Changing an antibody Fv against a DUF2914 domain

A tryptophan on a strand, flanked by lysines and close to a tyrosine, was the most distinctive residue of the site. It belonged to the target, a DUF2914 domain-containing protein from the bacterial candidate phyla. All structures and binding effects below were model predictions, and experiments might show something different.

Target: MPAEKINEKIKAGVVFGAAGPVPRWFTWRKKKILVTSVNYKWKSTDGKAVLLHFAVSADSGNYEISFNRDSMEWKLLKSEIL

Starting Fv: VH: EVQLVESGGGLVQPGGSLRLSCAASGFTFSLGIMHWVRQAPGKGLEWVARIYIDEGTTRYADSVKGRFTISADTSKNTAYLQMNSLRAEDTAVYYCSRPISIFQGPLGVWGQGTLVTVSS VL: DIQMTQSPSSLSASVGDRVTITCRASQDVYDNLAWYQQKPGKAPKLLIYSASTLQSGVPSRFSGSRSGTDFTLTISSLQPEDFATYYCQQYWDDLLTFGQGTKVEIK

Predicted starting complex, target first:
Amino acid sequence: MPAEKINEKIKAGVVFGAAGPVPRWFTWRKKKILVTSVNYKWKSTDGKAVLLHFAVSADSGNYEISFNRDSMEWKLLKSEIL
Amino acid sequence: EVQLVESGGGLVQPGGSLRLSCAASGFTFSLGIMHWVRQAPGKGLEWVARIYIDEGTTRYADSVKGRFTISADTSKNTAYLQMNSLRAEDTAVYYCSRPISIFQGPLGVWGQGTLVTVSS
Amino acid sequence: DIQMTQSPSSLSASVGDRVTITCRASQDVYDNLAWYQQKPGKAPKLLIYSASTLQSGVPSRFSGSRSGTDFTLTISSLQPEDFATYYCQQYWDDLLTFGQGTKVEIK
């Protein structure tokens, strides 16, 4: 599968549950991408910042998006386009 | 068809240095994650380090911080573990391993390991 | 650091027995738990990930389950080729940690 590094700020639509945020969609380059599943998540630490990472599926492919719990910023990090 | 091959192990005196290599094939190396995991003789598995290859960002186990450096060369599809100030307790088989995808996850691909012996 | 505590450290069982190995995480790791099999002289092999998902090519006699921070690997009918050491491993935190291992010996 072709994969691409992206590393761009995005806006995300998020439902907050007991286990934290659950992304439902995000916008990237003026397109709305609907998350069809959150395959899994993980935590990383970057200096003092704690990031939550989400491996998500959409109709267009698979994506890694991140949430910085300090800045509240969402980013799209990587894609594997189907 | 995804393969990892470690090399560079051997016998070294305490305080010495070694550089291990992990040659990768059959996947998108530059966007991936590489881990080193070691196993002392007769002991369990111990995670050592990982690198996000595209960003160059690294994490290390406390037992090796300041002595070991993980790196990658995307032009050669090879990850490295530079081991300095080696100690007897660093004696182990060293495996490189990667997740089942380009994202973090369970370690699905393993090399066969390379033995490092630290002894006077 | 998230500590993973396996039990038992070793066990002996007969072909056909049901074998259960447990792993406890020191804090919540959600379903980010893998099980590996390692035979002497070989690299570890991924058996189960996401607590209960079988890796491709792994026999259906292997299964995994989770109750909170307690995880279980079960071999429903032990076979001679299942002689190995089994490790659990969390991948919720990017400082990965393994359990101490459980050696399974066939009688």
């Amino acid at each position: 599968m072709p994969a691409e590094k992206i590393n761009e700020k995005i806006k995300a639509g998020v439902v907050f549950g007991a286990a934290g945020p659950v992304p439902r969609w995000f916008t990237w380059r003026k397109k709305k991408i609907l998350v069809t599943s959150v395959n899994y998540k993980w935590k990383s630490t970057d200096g003092k910042a704690v990031l939550l990472h989400f491996a998500v599926s959409a109709d267009s492919g698979n994506y890694e998006i991140s949430f910085n719990r300090d800045s509240m910023e969402w980013k799209l990090l990587k894609s594997e386009i189907l | 068809e995804v393969q990892l091959v470690e090399s560079g192990g051997g016998l070294v005196q305490p305080g010495g240095s070694l550089r291990l290599s992990c040659a990768a094939s059959g996947f998108t190396f530059s966007l991936g994650i590489m881990h080193w995991v070691r196993q002392a003789p007769g002991k369990g598995l111990e995670w050592v380090a990982r690198i996000y290859i595209d960003e160059g960002t690294t994490r290390y186990a406390d037992s090796v911080k300041g002595r070991f450096t993980i790196s990658a060369d995307t032009s050669k599809n090879t990850a490295y573990l530079q081991m300095n100030s080696l100690r007897a307790e660093d004696t182990a088989v060293y495996y490189c391993s990667r997740p089942i995808s380009i994202f973090q996850g369970p370690l699905g691909v393993w090399g066969q390991g390379t033995l490092v012996t630290v002894s006077s | 650091d998230i500590q993973m505590t396996q039990s038992p450290s070793s066990l002996s069982a007969s072909v056909g027995d049901r074998v259960t190995i447990t792993c406890r995480a020191s804090q919540d790791v959600y379903d980010n738990l893998a099980w590996y099999q390692q035979k002497p002289g070989k690299a570890p092999k991924l058996l189960i990930y996401s607590a209960s998902t079988l890796q491709s090519g792994v026999p259906s006699r292997f299964s995994g389950s989770r109750s909170g921070t307690d995880f279980t690997l079960t071999i429903s009918s032990l076979q001679p080729e299942d002689f190995a050491t089994y490790y659990c491993q969390q991948y919720w935190d990017d400082l990965l940690t393994f359990g101490q291992g459980t050696k399974v010996e066939i009688k």

Numbering ran sequentially along each chain. Antibody residues are marked heavy or light, and unmarked residues are the target's. At the start, light CDR3 paired with the backbone of K43, heavy CDR3 reached Y40, W42 and K78, and heavy CDR1 lay against A3, E4 and K5. Each mutant was made from, and compared with, the best design so far, called the reference.

Mutant 1. Heavy L31→Y, in CDR1, ranked level with the reference and was not kept. Leucine had rested against the loop residues A3, E4 and K5. Tyrosine lost K5 but retained the others and a backbone hydrogen bond to K78, so the larger ring apparently fitted without adding anything.

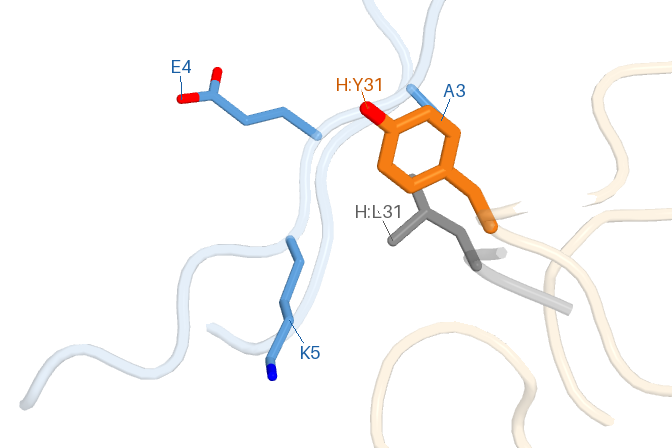
Heavy L31→Y beside A3, E4 and K5, with the old side chain gray, the new one orange and the target's residues blue. Here and below, any dashes link polar atoms that lie close in one sampled model; the text counts only contacts that most of the models share.

Mutant 2. With heavy L31→E, the calculation again showed no preference. Glutamate traded E4 and K5 for P2, hydrogen-bonded to the A3 backbone and kept the bond to K78, but approached the like charge of E80. Gains and costs may have cancelled, and leucine stayed.

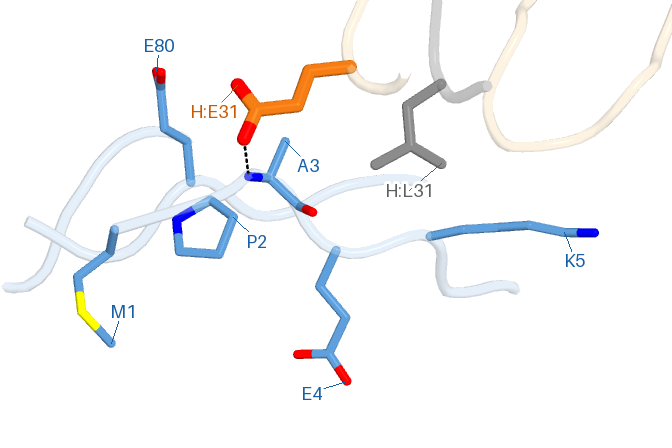
Heavy L31→E with the target's first residues, M1 to K5, and E80.

Mutant 3. Heavy I102→T, in CDR3, scored about the same as the reference. Isoleucine had leaned on K78 and E80 and made a backbone hydrogen bond to K78, whereas the smaller threonine only grazed K78. Those contacts seemed dispensable, though the change earned no place.

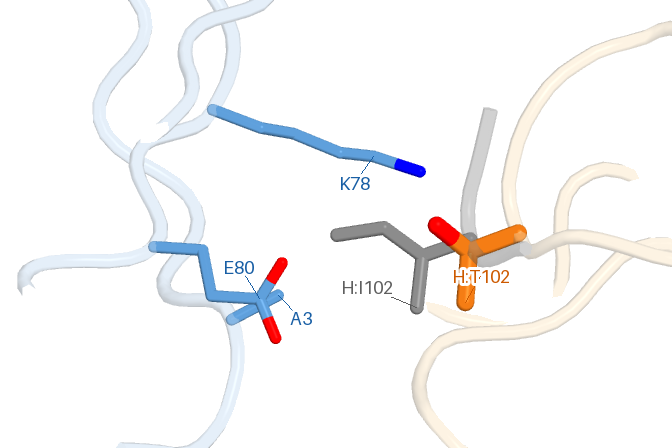
Heavy I102→T near A3, K78 and E80.

Mutant 4. Light W92→D, in CDR3, was disfavored by the calculation. Tryptophan had covered K41, W42, K43 and L52 while its backbone paired with K43. The mutant could not be placed reliably, leaving its contacts unknown. An acid might seem suited to lysines, but their long hydrocarbon stems probably preferred a broad ring.

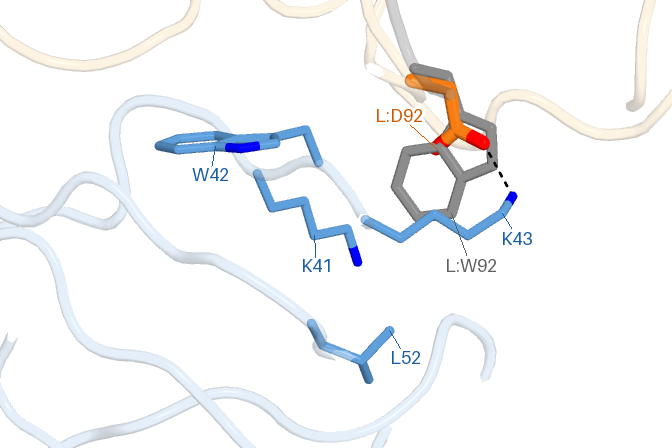
Light W92→D against K41, W42, K43 and L52.

Mutant 5. Light Y91→N, next door, scored far above the reference and replaced it. Tyrosine had only brushed W42, whereas asparagine lay against Y40 and hydrogen-bonded to it. Light N32 also settled onto Y40 and heavy E55 formed a salt bridge with K5, although heavy F103 left W42 and heavy Q104 lost its bond to Y40. The short amide plausibly suited Y40, whose hydroxyl can donate or accept a hydrogen bond.

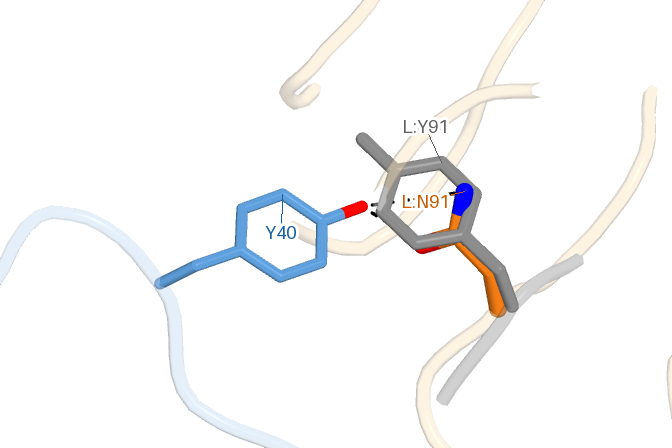
Light Y91→N beside Y40.

Mutant 6. Light N32→A, in CDR1, was neither favored nor disfavored, and was dropped. Asparagine had touched Y40 and bonded to the K41 backbone, while alanine merely skimmed N39. The Fv shifted and heavy D54 gained a salt bridge with K78, so rearrangement may have masked a local loss.

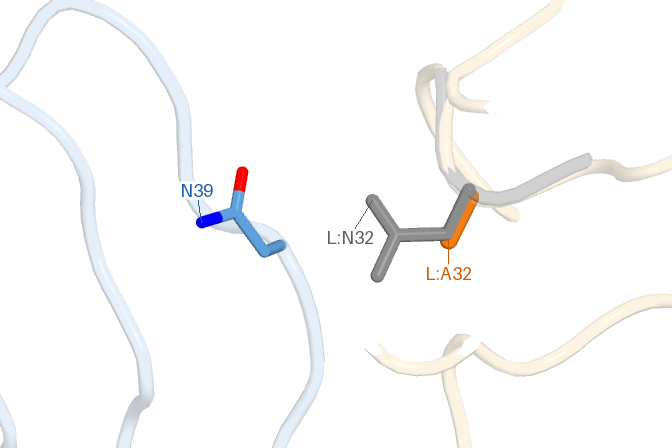
Light N32→A near N39, with the old binder laid onto the new pose.

Mutant 7. Heavy Q104→D, together with light N32→Y, S50→R and D93→A, ranked far worse. In the reference, heavy Q104 had touched W42, light N32 had engaged Y40 and K41, light S50 had grazed Y40, and light D93 had paired with K43. No dependable pose emerged. Crowding near Y40 was conceivable, but no single change could be blamed.

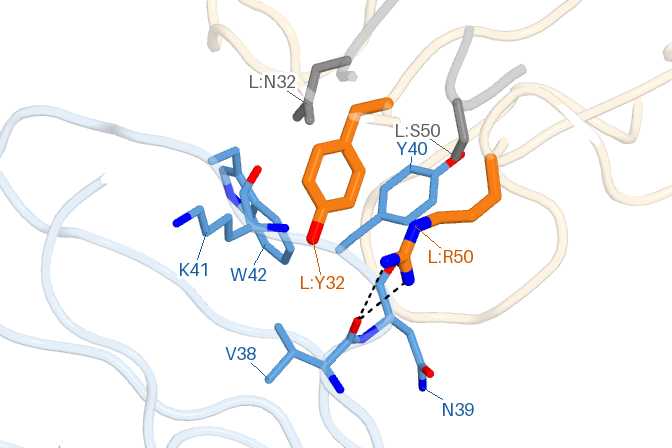
Light N32→Y and S50→R along the target's V38 to W42.

Mutant 8. Heavy F103→D, in CDR3, was predicted to destabilize the complex. Phenylalanine had spread across A55, N62, Y63, E64, K78 and E80. Aspartate gave up that packing and sat near the negative E64, while heavy I102 lost its bond to K78. Lost nonpolar surface and charge repulsion probably both contributed.

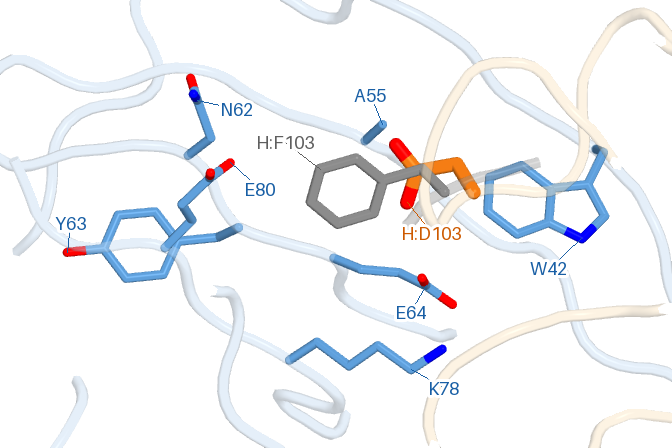
Heavy F103→D among W42, A55, N62, Y63, E64, K78 and E80.

Mutant 9. The calculation strongly disfavored light N91→V. Valine made only glancing contact with Y40 and W42, and its side chain could not replace asparagine's hydrogen bond to Y40. Heavy F103 returned to W42, as in the starting design. Since valine is also small, mutant 5 had probably gained from the amide itself, beyond any relief of bulk.

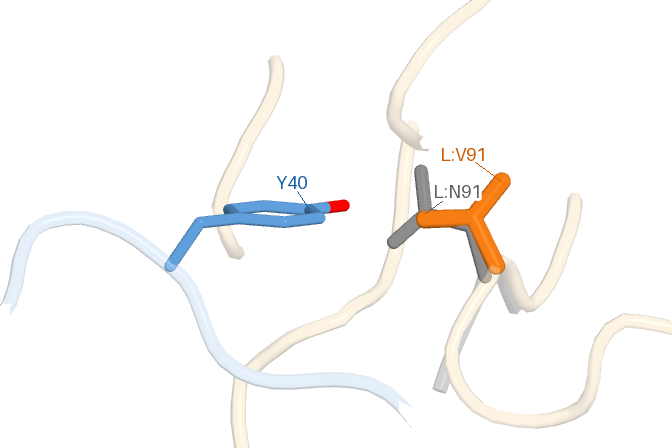
Light N91→V beside Y40.

Mutant 10. Light D93→G tied roughly with the reference and was not adopted. Aspartate's packing and salt bridge with K43 dwindled to a faint touch, while heavy R59 and light D94 gained hydrogen bonds to T45. Either the bridge was worth little, as is common near solvent, or the new bonds compensated.

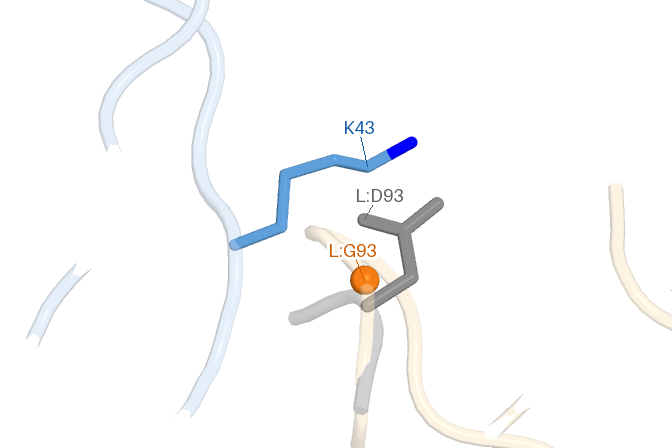
Light D93→G next to K43.

Mutant 11. Heavy L31→R, combined with light N91→S, D93→W and D94→E, scored below the reference. The pose moved: light W93 occupied the patch that light W92 had covered, and light E94 paired with the backbone of K41, where light D94 had paired with K43. Light S91 lacked the hydrogen bond to Y40, and heavy R31 traded leucine's contacts for a bond to the A3 backbone. The loop seemed to have slipped along the strand, though the cost could not be assigned to one change.

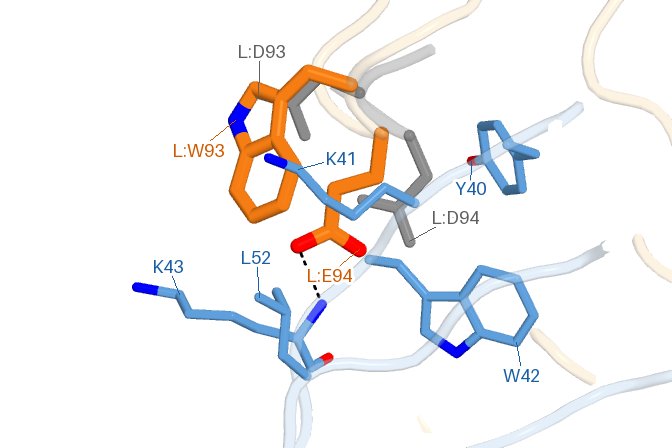
Light D94→E and D93→W with Y40 to K43 and L52, the old binder laid onto the new pose.

Mutant 12. Light W92→S ranked worse than the reference. Serine preserved the backbone pairing with K43 but lost all of tryptophan's packing on K41, W42, K43 and L52. Alongside mutant 4, this suggested that the large ring mattered and that backbone pairing alone could not stand in for it.

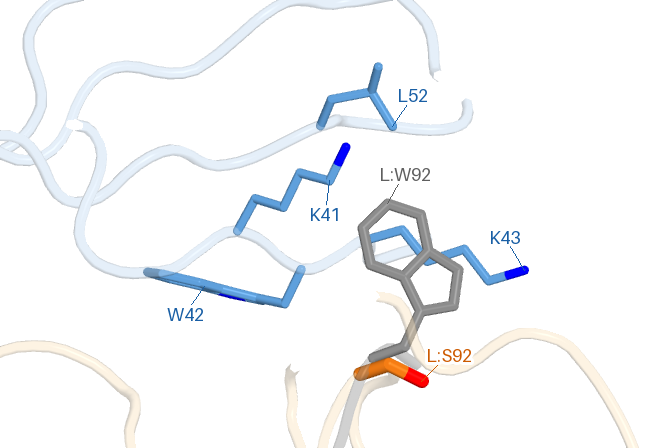
Light W92→S against K41, W42, K43 and L52.

Mutant 13. Heavy T28→I, L31→I and Y52→L, with light N91→R, were predicted to destabilize the complex greatly. Heavy I28 newly reached P2, but heavy I31 kept only A3. Heavy L52 lost tyrosine's hydrogen bond to W42, and light R91 touched Y40 without bonding to it. That last loss echoed mutant 9, although the accompanying changes left its share uncertain.

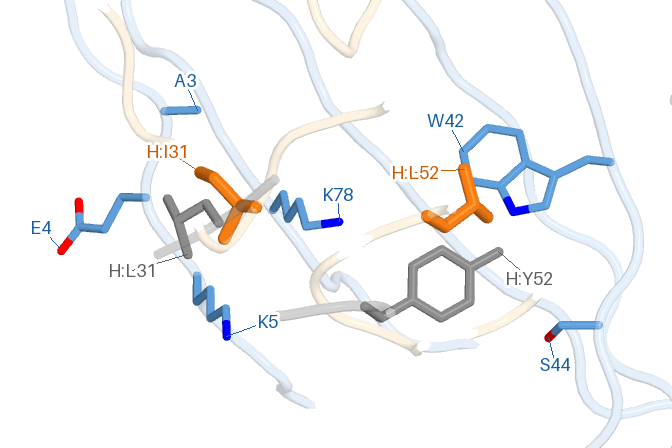
Heavy L31→I and Y52→L with A3, E4, K5, W42, S44 and K78.

Mutant 14. Heavy E55→S, in CDR2, was favored by the calculation and became the reference. Glutamate's salt bridge with K5 disappeared, and serine found no lasting partner. Neighboring heavy D54 gained a salt bridge with K78, but that had also appeared in mutants 6 and 11 without an overall gain. The contacts did not clearly explain this result.

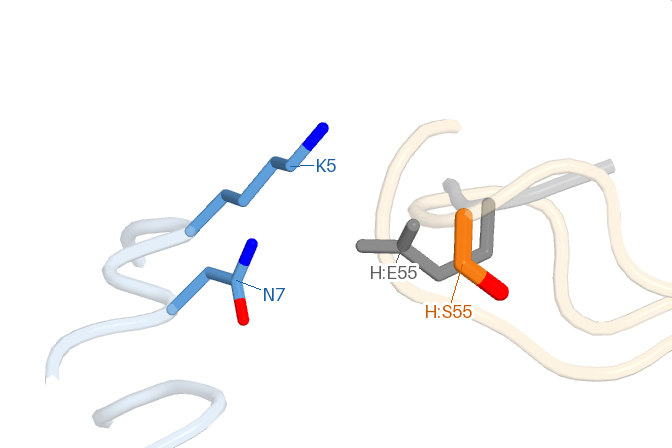
Heavy E55→S near K5 and N7.

Mutant 15. Heavy I33→Y, T57→S, I102→F and F103→L together ranked far better and were carried forward. Heavy Y33 packed against W42 and hydrogen-bonded to it, where isoleucine had made no steady contact. Heavy S57 stayed on D46 and added a bond to the T45 backbone. Heavy F102 lay on A3 and K78 without isoleucine's backbone bond, and heavy L103 sat on Y40 and W42, away from phenylalanine's patch around E64. Heavy Y52 switched its hydrogen bond from W42 to E64. Fuller enclosure of the target's aromatic pair was a plausible cause, but no change was tested alone.

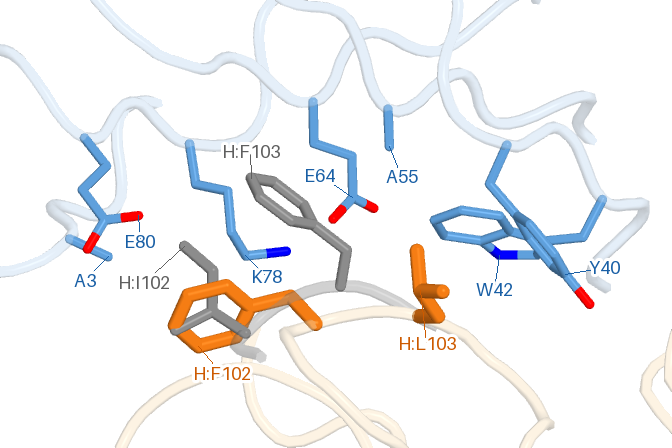
Heavy F103→L and I102→F with A3, Y40, W42, A55, E64, K78 and E80.

Mutant 15 was the best design overall. It carried light Y91→N and heavy I33→Y, E55→S, T57→S, I102→F and F103→L, and scored far above the start, with a confidently modelled interface.

Final Fv: VH: EVQLVESGGGLVQPGGSLRLSCAASGFTFSLGYMHWVRQAPGKGLEWVARIYIDSGSTRYADSVKGRFTISADTSKNTAYLQMNSLRAEDTAVYYCSRPISFLQGPLGVWGQGTLVTVSS VL: DIQMTQSPSSLSASVGDRVTITCRASQDVYDNLAWYQQKPGKAPKLLIYSASTLQSGVPSRFSGSRSGTDFTLTISSLQPEDFATYYCQQNWDDLLTFGQGTKVEIK

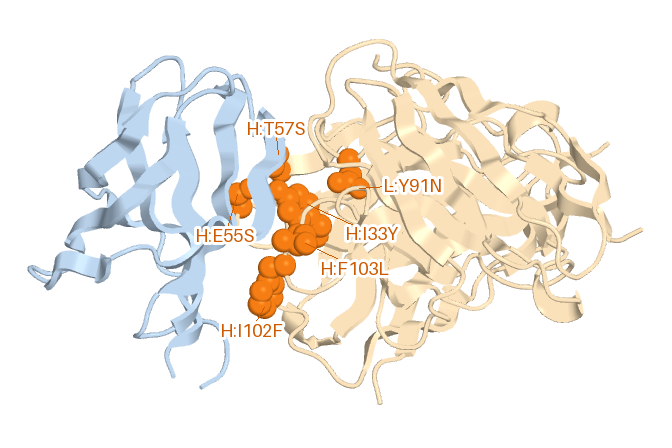
The final complex, with the target pale blue, the binder pale orange and the side chains that differ from the start as orange spheres.

The predictions favored a binder centered on the strand from Y40 to K43. The clearest preferences were asparagine at light 91, hydrogen-bonded to Y40, and tryptophan at light 92, covering K41 to K43 and L52, with light 92 and 94 paired to the K43 backbone. Heavy Y33, S57, F102 and L103 were favored as a set, bringing aromatic and aliphatic surface to W42, Y40 and K78 and a small hydroxyl residue to T45. Serine was preferred to glutamate at heavy 55, while heavy 31 and light 93 tolerated the single changes tried.

The calculations argued against tyrosine or valine at light 91, small polar or acidic side chains at light 92, and an acid at heavy 103 near E64. Despite the site's many lysines, they rewarded packing and well-placed hydrogen bonds more consistently than salt bridges.